# Mutating a minibinder against a Bradyrhizobium Ig-like domain

The target is an Ig-like domain-containing protein from Bradyrhizobium.

Target sequence: MISTFTKTIGIVVFAGLVMAGPAAARSCIVPNIKTLDNQTVSGTMYVVSGKSCSIIVTSTRGPIFSARVVTPPSKGSVSINGNRVVYVARPGYIGDDRFVYARQGLDTINRPITRTIDVSVKVSDRL

Starting binder sequence: QQQNEDYDEYDEENAQMVRQMIREQGITGPAAERLARRIMRKMYENDAFSEDQVMAEIEQFLAQQ

The predicted pose of the binder on its target:
């Protein structure tokens, strides 16, 4: 069927609702992280309970061949999805979590390097 | 030396994702390309960047229209 959904509209069922403000409700914030060659640096992730938060893997300062989870989190879950490291906060959980991920690549003079981030996760009901 | 083929696989995946997110907001044409390049530049200024931050850049662009 389908298509025959009348678009009828619930137009105004919206009882006087205002739009969310122009700043979208953030559910995922990862403050700037600067990695170091062959070292582990600390990072922080703020995420809303039950939501996901992706860190985009970029090729800054040389190509990247892969990313991997070095230490999985104990509360939520983390996975690699293409160019992203995806953390999913367990619904209903509020508190801290932690995971470690690493990026394998080359530096600007073609030497193999690993850049590792130890992510401290803060899960809350809103940001 | 040429940009290692002008692309890194991660760079291309990131570019496709950003363009798709822009397209999903109804932005097309030359404006979409300029916005994509701006977002990519900001993304590569950091070693970590979230998809929520990409969306925030798109929303900022829309608010300026």
């Amino acid at each position: 069927m389908i298509s025959t959904f009348t678009k009828t509209i619930g137009i105004v069922v919206f009882a006087g609702l205002v739009m969310a403000g122009p700043a979208a409700a953030r559910s995922c914030i990862v403050p700037n992280i600067k990695t170091l060659d062959n070292q582990t640096v600390s990072g922080t992730m703020y995420v809303v309970s039950g939501k996901s938060c992706s860190i985009i893997v970029t090729s800054t300062r040389g190509p990247i061949f892969s990313a991997r989870v070095v230490t999985p989190p104990s509360k939520g879950s983390v996975s690699i999805n293409g160019n992203r490291v995806v953390y999913v906060a367990r619904p209903g959980y509020i508190g801290d979590d932690r995971f470690v991920y690493a990026r394998q690549g080359l530096d600007t003079i073609n030497r193999p390097i690993t850049r590792t981030i130890d992510v401290s996760v803060k899960v809350s009901d809103r940001l | 030396q040429q940009q290692n083929e002008d692309y890194d696989e991660y760079d291309e995946e990131n570019a496709q994702m950003v363009r798709q997110m822009i397209r999903e907001q109804g932005i097309t044409g030359p404006a979409a390309e300029r916005l994509a390049r701006r977002i990519m530049r900001k993304m590569y200024e950091n070693d970590a960047f979230s998809e929520d931050q990409v969306m925030a850049e798109i929303e900022q662009f829309l608010a300026q229209q």

All structures and binding effects described here come from computational prediction, and none has been measured.

## Helices 1 and 3

Do p.Asn14Ile and p.Asp52Met together give the binder better predicted affinity than the template (the best design so far, here the starting one)?

No, poorer affinity is predicted. In helix 1 of the template, Asn14 hydrogen-bonds to target Asn83 and the backbone of Val57. In helix 3, Asp52 rests against target Arg26 and Cys28 and bonds to the backbone of Ser27 and Cys28. Hydrophobic replacements are ill suited to such bonds, and the variant cannot be placed reliably on the target. Either mutation could be responsible, and neither is kept.

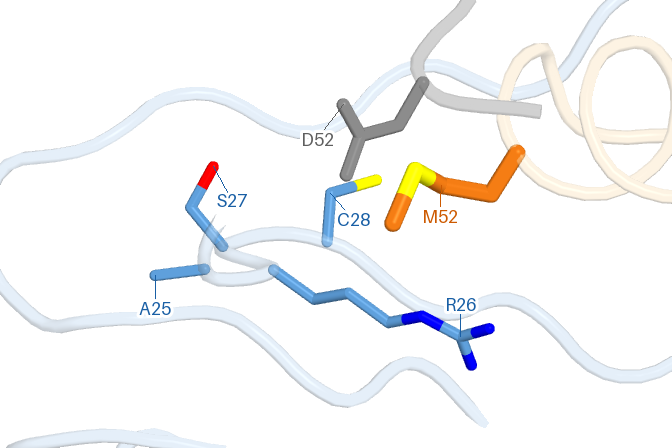
The p.Asp52Met site beside target Arg26, Ser27 and Cys28, with the old side chain in gray, the new one in orange and target residues in blue. Each close-up shows one of several predicted models, with close polar atoms joined by dashes; the description keeps to bonds found in a majority of the models.

Can p.Glu59Ala be regarded as beneficial for engaging the target?

No, it is predicted to be inconsequential. The binder's Glu59, in helix 3, only grazes target Ala24 and Arg26, and alanine makes no lasting contact. There is probably little to lose here, and the template stands.

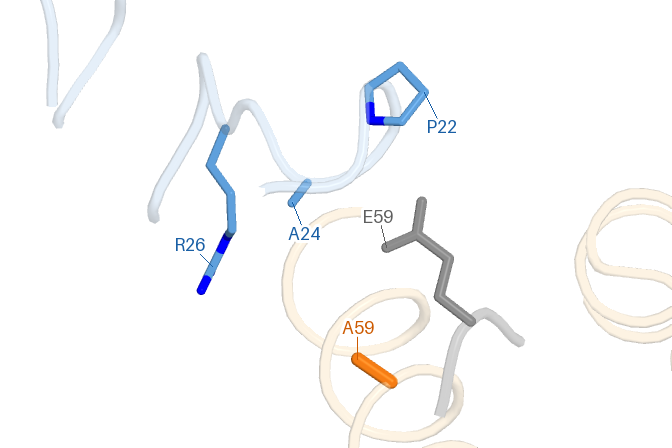
The p.Glu59Ala site with target Pro22, Ala24 and Arg26.

After p.Tyr10Phe, is the binder expected to bind more or less avidly?

Apparently neither, so Tyr10 stays. This helix 1 residue lies against target Val57 and Asn83, and phenylalanine also reaches Ile64, Phe65 and Ser66. The wider contact brings no advantage, but the tie suggests that the ring matters more than its hydroxyl.

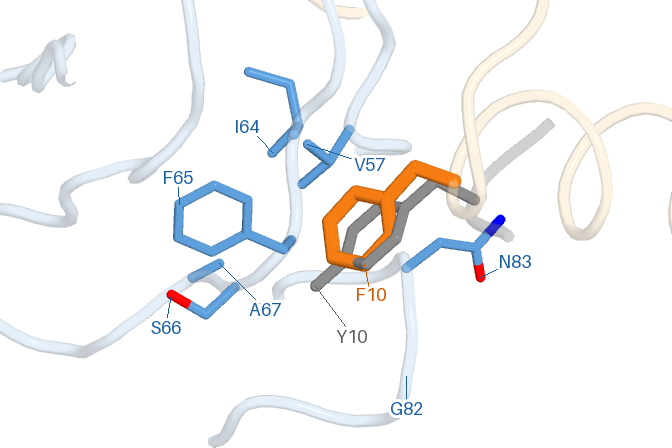
The p.Tyr10Phe site with target Val57, Ile64, Phe65, Ser66 and Asn83.

Is tighter or looser binding predicted after p.Phe49Val with p.Ala56Leu?

Neither, really. Binder residue 49, in the loop between helices 2 and 3, hydrogen-bonds backbone to backbone with target Ile56, which valine does as well as phenylalanine. In helix 3, alanine and leucine alike just brush target Arg26. The binder's Ser50 picks up contact with target Val30, but the pair is not adopted.

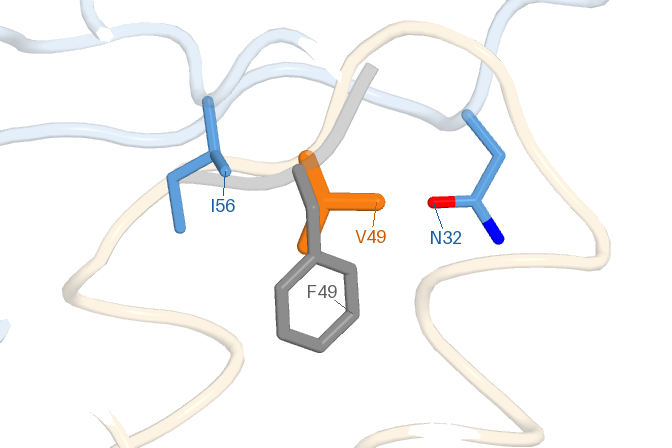
The p.Phe49Val site with target Asn32 and Ile56.

Does p.Asn14Leu damage binding in the model?

It does; predicted binding suffers, and Asn14 is retained. Leucine is close to asparagine in size but has no amide to bond with target Asn83 and the Val57 backbone, and no dependable bound arrangement emerges. Together with the earlier isoleucine variant, this suggests that the amide helps fix helix 1 in place.

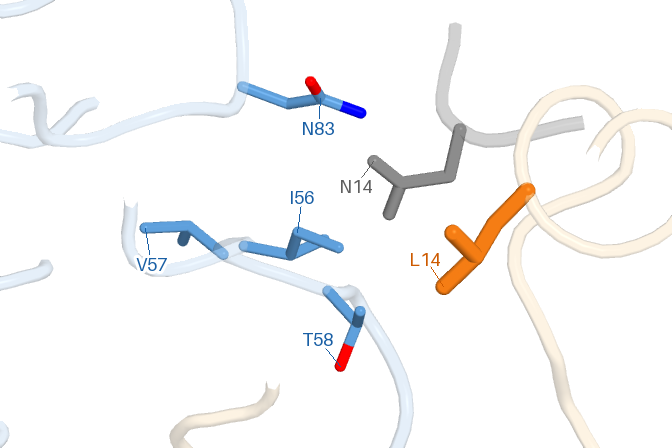
The p.Asn14Leu site with target Ile56, Val57, Thr58 and Asn83.

Is the p.Glu9Tyr variant predicted to be worse at binding than the template?

No, it is better, and it becomes the template. Glu9, in helix 1, has no stable target contact, and tyrosine only skims target Ile64, which explains little. The benefit may be indirect: the binder's Asp8 and Asn46 gain hydrogen bonds to the backbone of target Ser59 and Ile33, respectively, and its Tyr10 now meets target Gly82.

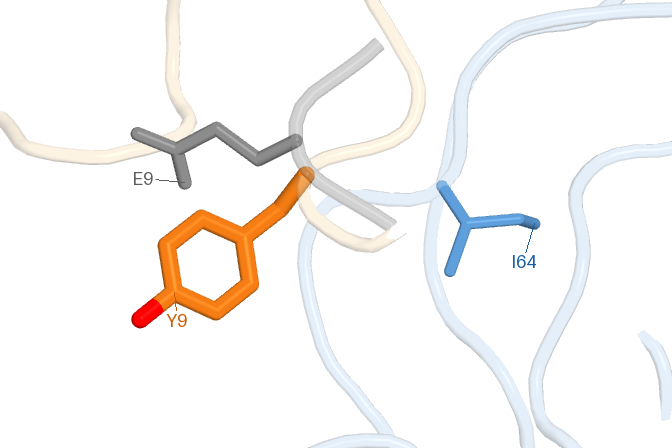
The p.Glu9Tyr site with target Ile64.

## The loop between helices 2 and 3 and its surroundings

Does p.Ala48Met give the binder better predicted affinity than the template has?

Yes, far better, and Met48 is carried forward. Alanine at this loop position touches only target Ile33, whereas methionine nestles among Val30, Ile33, Ile55 and Ile117. Its long, flexible, nonpolar side chain probably fills a hydrophobic pocket that a methyl group leaves mostly empty. The neighboring Asp47 rearranges its contacts, and the bonds just gained by Asp8 and Asn46 disappear, evidently at little cost by comparison.

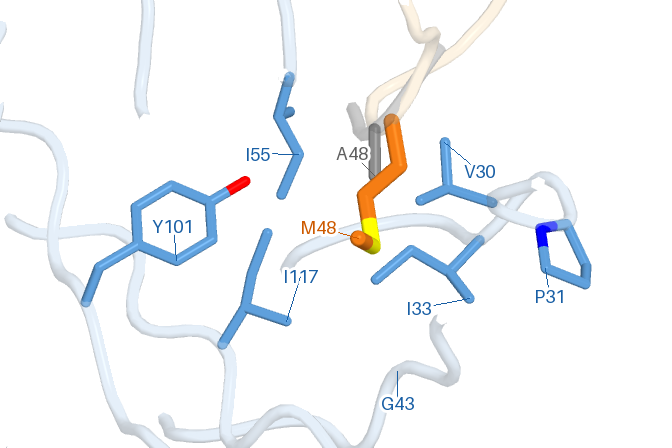
The p.Ala48Met site with target Val30, Ile33, Ile55 and Ile117.

Can p.Glu51Tyr be considered beneficial for engaging the target?

No, it is predicted to be highly detrimental and is discarded. The binder's Glu51, early in helix 3, forms a salt bridge with target Arg84, shares a backbone hydrogen bond with Ser54 and lies against Ser54 and Ile56. With tyrosine, the model finds no convincing way to dock the binder. Loss of the charge, the bulk of the ring, or both may be the cause.

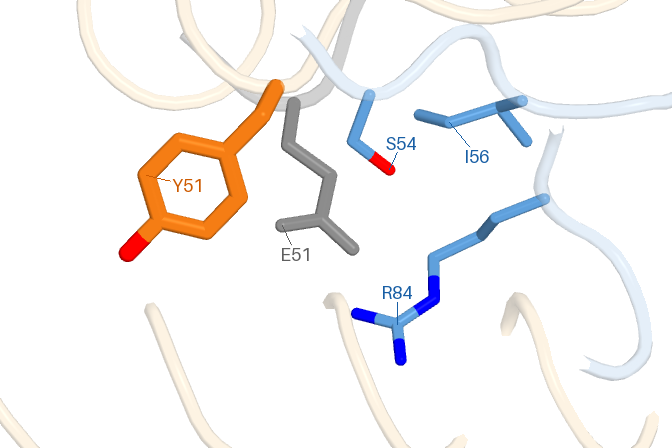
The p.Glu51Tyr variant laid onto the template's pose, with target Ser54, Ile56 and Arg84.

After p.Asp6Ala and p.Met48His, is the binder expected to bind more or less avidly?

Much less avidly, it seems, so neither is kept. Near the binder's N terminus, Asp6 has no steady partner, and alanine merely brushes target Ile64 and Phe65. His48 still contacts target Ile33 and Ile55 and adds a hydrogen bond to Tyr101, but gives up Val30 and Ile117. The binder's Glu51 also loses its backbone bond to target Ser54. A polar ring in a hydrophobic pocket is a plausible explanation, although the two mutations are not separated.

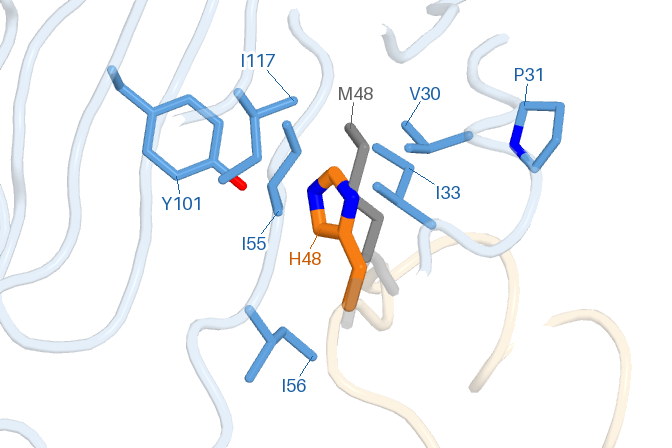
The p.Met48His site with target Val30, Ile33, Ile55, Tyr101 and Ile117.

Is predicted binding tighter or looser after p.Tyr44Phe?

Neither, really, and the template is unchanged. The binder's Tyr44, in helix 2, leans on target Thr58, while phenylalanine makes only glancing contact with Ser59 and Thr60. The hydroxyl appears to be dispensable.

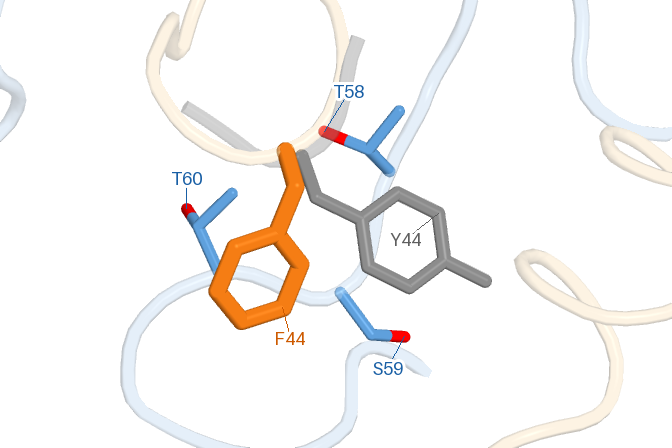
The p.Tyr44Phe site with target Thr58, Ser59 and Thr60.

## Helix 3 and the loop leading into it

Is p.Asp52Phe expected to damage binding?

It is; modelled binding suffers, and Asp52 stays. Phenylalanine covers target Ala25, Arg26 and Cys28 but cannot reproduce aspartate's hydrogen bonds to the backbone of Ser27 and Cys28. The binder's Gln53 gains a bond to target Asn32, while its Asp47 and Glu51 each lose a backbone bond. Packing seems a poor substitute for polar contacts on this stretch of the target.

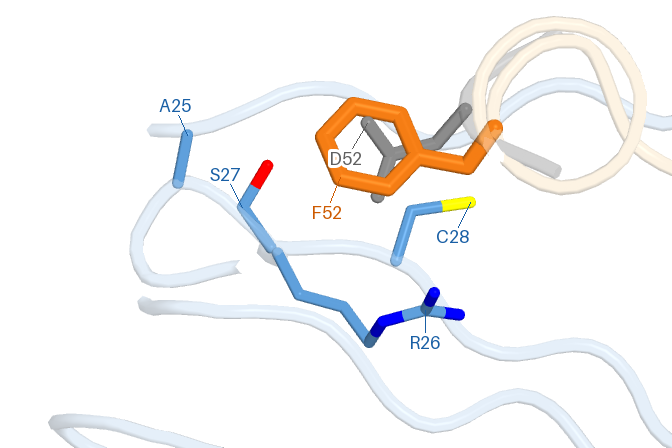
The p.Asp52Phe site with target Ala25, Arg26, Ser27 and Cys28.

Is the p.Gln65Glu variant worse at binding than the template in the model?

No, it is predicted to be equivalent and is not taken up. This is the binder's C-terminal residue, and neither side chain holds any contact with the target, so the added charge presumably has nothing to act on.

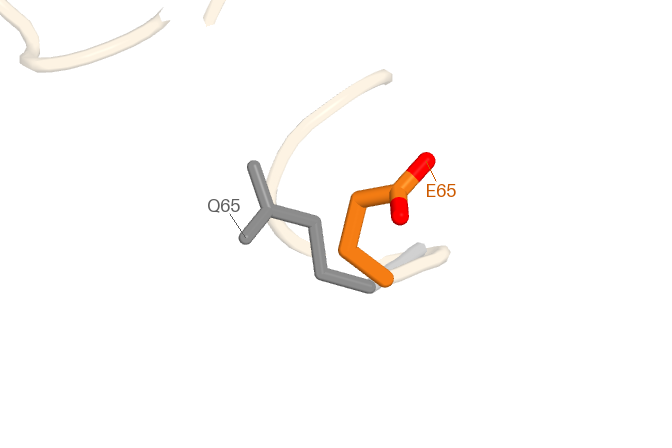
The p.Gln65Glu site, with no target residue close enough to be drawn.

Do p.Asp52Thr and p.Ala63Phe together give better predicted affinity than the template has?

No, poorer affinity, and both are dropped. Thr52 scarcely reaches target Cys28 and makes none of aspartate's hydrogen bonds. Farther along helix 3, Ala63 grazes target Val18, whereas phenylalanine finds no regular partner. The binder's Met48 extends to target Gly43 and Val119 without making up the difference. The blame cannot be assigned, but the result fits the other replacements of Asp52, which all remove its carboxylate.

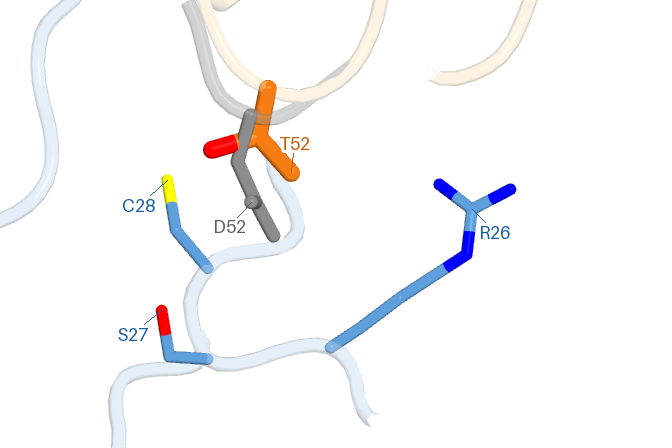
The p.Asp52Thr site with target Arg26, Ser27 and Cys28.

Can p.Phe49Tyr be regarded as beneficial for engaging the target?

No, its predicted effect is negligible, and the template stands. Tyrosine preserves the backbone bond to target Ile56, and its hydroxyl adds no contact. Nearby, the binder's Met48 reaches target Val119, while its Asp47 loses a backbone bond to target Asn32.

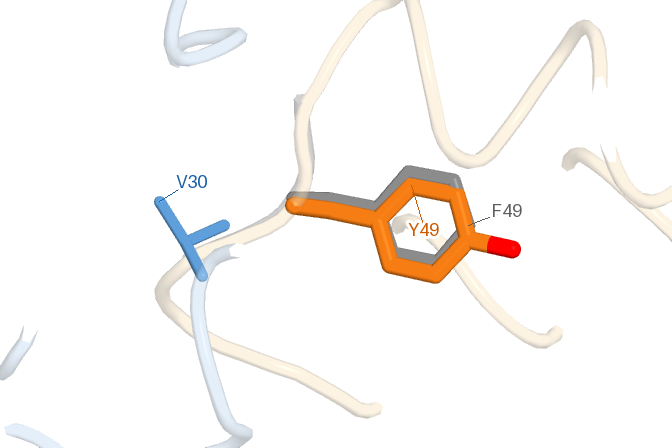
The p.Phe49Tyr site with target Val30.

After p.Phe49Gln, does the modelled binder bind more or less avidly?

Far less avidly, it seems, and the mutation is rejected. Glutamine keeps the bond to target Ile56, contacts Ile55 and adds hydrogen bonds to Tyr101 and the Ile33 backbone. However, the binder shifts on the target, and its Asn46 and Asp47 lose their hold on target Asn32. Since valine and tyrosine are tolerated, a largely hydrophobic side chain may preserve the loop's arrangement, whereas glutamine may pull it out of place to satisfy its amide.

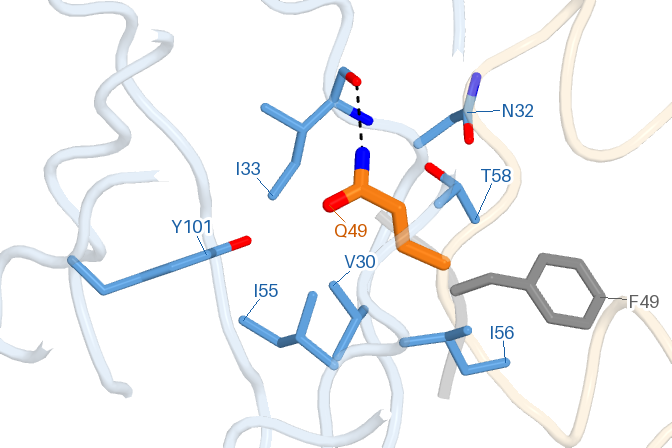
The p.Phe49Gln site with target Asn32, Ile33, Ile55, Ile56 and Tyr101.

## Contacts around target Ile56 to Ser59 and Arg26

Is tighter or looser binding predicted after p.Met43Leu with p.Gln53Asp?

Tighter, and both mutations enter the template. In helix 2, Met43 contacts target Ile56, and leucine spans Ile56 and Thr58. In helix 3, Gln53 hydrogen-bonds to the backbone of target Val30, whereas aspartate forms a salt bridge with Arg26. Better nonpolar fit, charge pairing or both could account for the gain, which comes even though the binder's Tyr44 lets go of target Thr58 and its Asp47 of target Ile33.

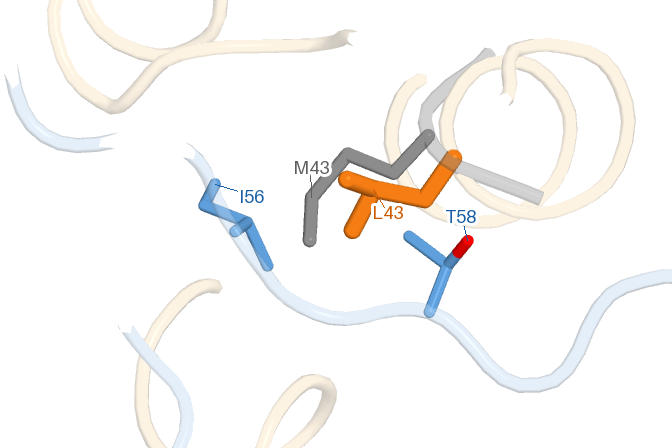
The p.Met43Leu site with target Ile56 and Thr58.

Does p.Met17Ile damage predicted binding?

It doesn't; binding holds steady, and Met17 remains. This helix 1 methionine rests on target Ile56, while the shorter, branched isoleucine only skims Asn83 and Arg84. The binder's Asp47 regains a backbone bond with target Ile33. That may compensate, or methionine's contact may simply be minor.

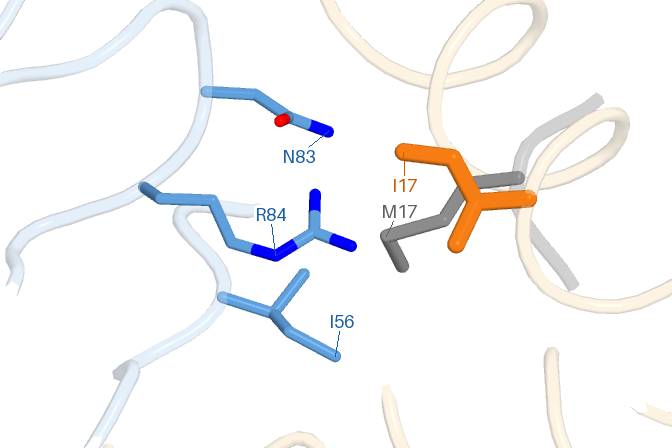
The p.Met17Ile site with target Ile56, Asn83 and Arg84.

Is the variant combining p.Asp11Ser and p.Phe49Tyr predicted to be worse at binding than the template?

No, it is better, and both are kept. Asp11, in helix 1, hardly touches target Ser59, whereas Ser11 bonds to it through its backbone. The binder's Asp8 now contacts target Pro63 and hydrogen-bonds to Ser59 and the Ile64 backbone. Tyr49 retains the bond to target Ile56, while Asp47 loses a bond to target Arg103 and Asp52 its bonds to target Ser27. The earlier neutral result for p.Phe49Tyr points toward the serine, perhaps by letting Asp8 settle, but that was a different template and p.Asp11Ser is never tested alone.

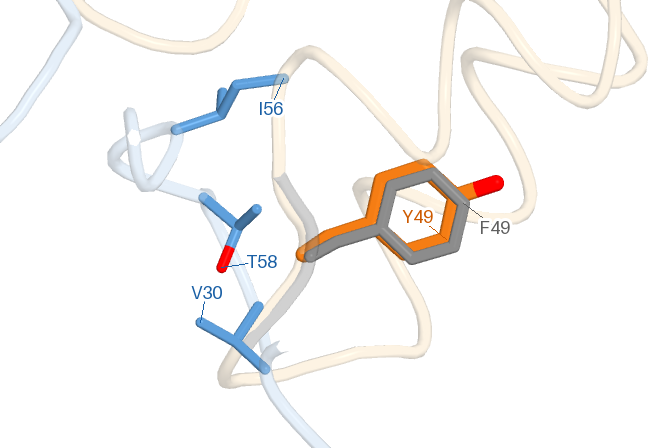
The p.Phe49Tyr site with target Val30, Ile56 and Thr58.

## The whole interface

The best design carries p.Glu9Tyr, p.Asp11Ser, p.Met43Leu, p.Ala48Met, p.Phe49Tyr and p.Gln53Asp. It is predicted to bind far better than the starting design, and its interface is modelled with confidence.

Final binder sequence: QQQNEDYDYYSEENAQMVRQMIREQGITGPAAERLARRIMRKLYENDMYSEDDVMAEIEQFLAQQ

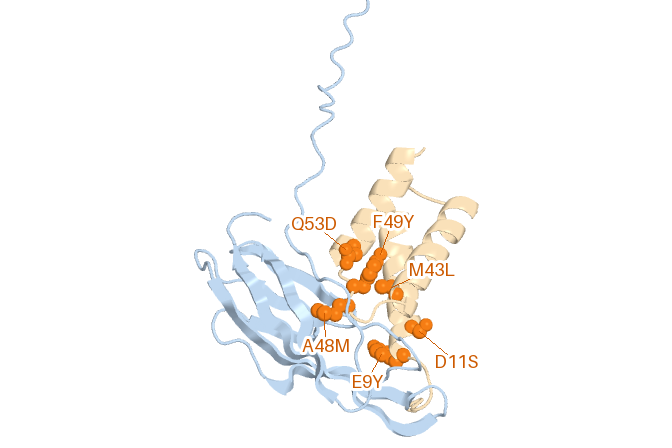
The final complex, with the target in pale blue, the binder in pale orange and the side chains that differ from the start as orange spheres.

Above all, the predictions favor a long, nonpolar side chain at binder position 48, where methionine sits among target Val30, Ile33, Ile55 and Ile117. Beside it, position 49 pairs its backbone with target Ile56 and suits an aromatic or hydrophobic residue.

Around this core, they favor acidic residues facing the target's arginines: Glu51 with Arg84, and Asp52 and Asp53 with Arg26. The binder's Asp47 likewise pairs with target Arg61 and Arg103, though no step replaces it. Helix 1 is best served by the amide of Asn14 and accepts either tyrosine or phenylalanine at position 10. Tyr9 helps, perhaps indirectly, while Ser11, Leu43 and Asp53 are supported only as members of pairs. The mutations tried at binder positions 17, 44, 59 and 65 make little difference.

The predictions disfavor replacing Asn14, Glu51 or Asp52 with hydrophobic or aromatic residues, and putting glutamine at position 49 or, probably, histidine at 48. Extra hydrogen bonds are not expected to help when they come at the cost of the pocket's packing or the loop's position.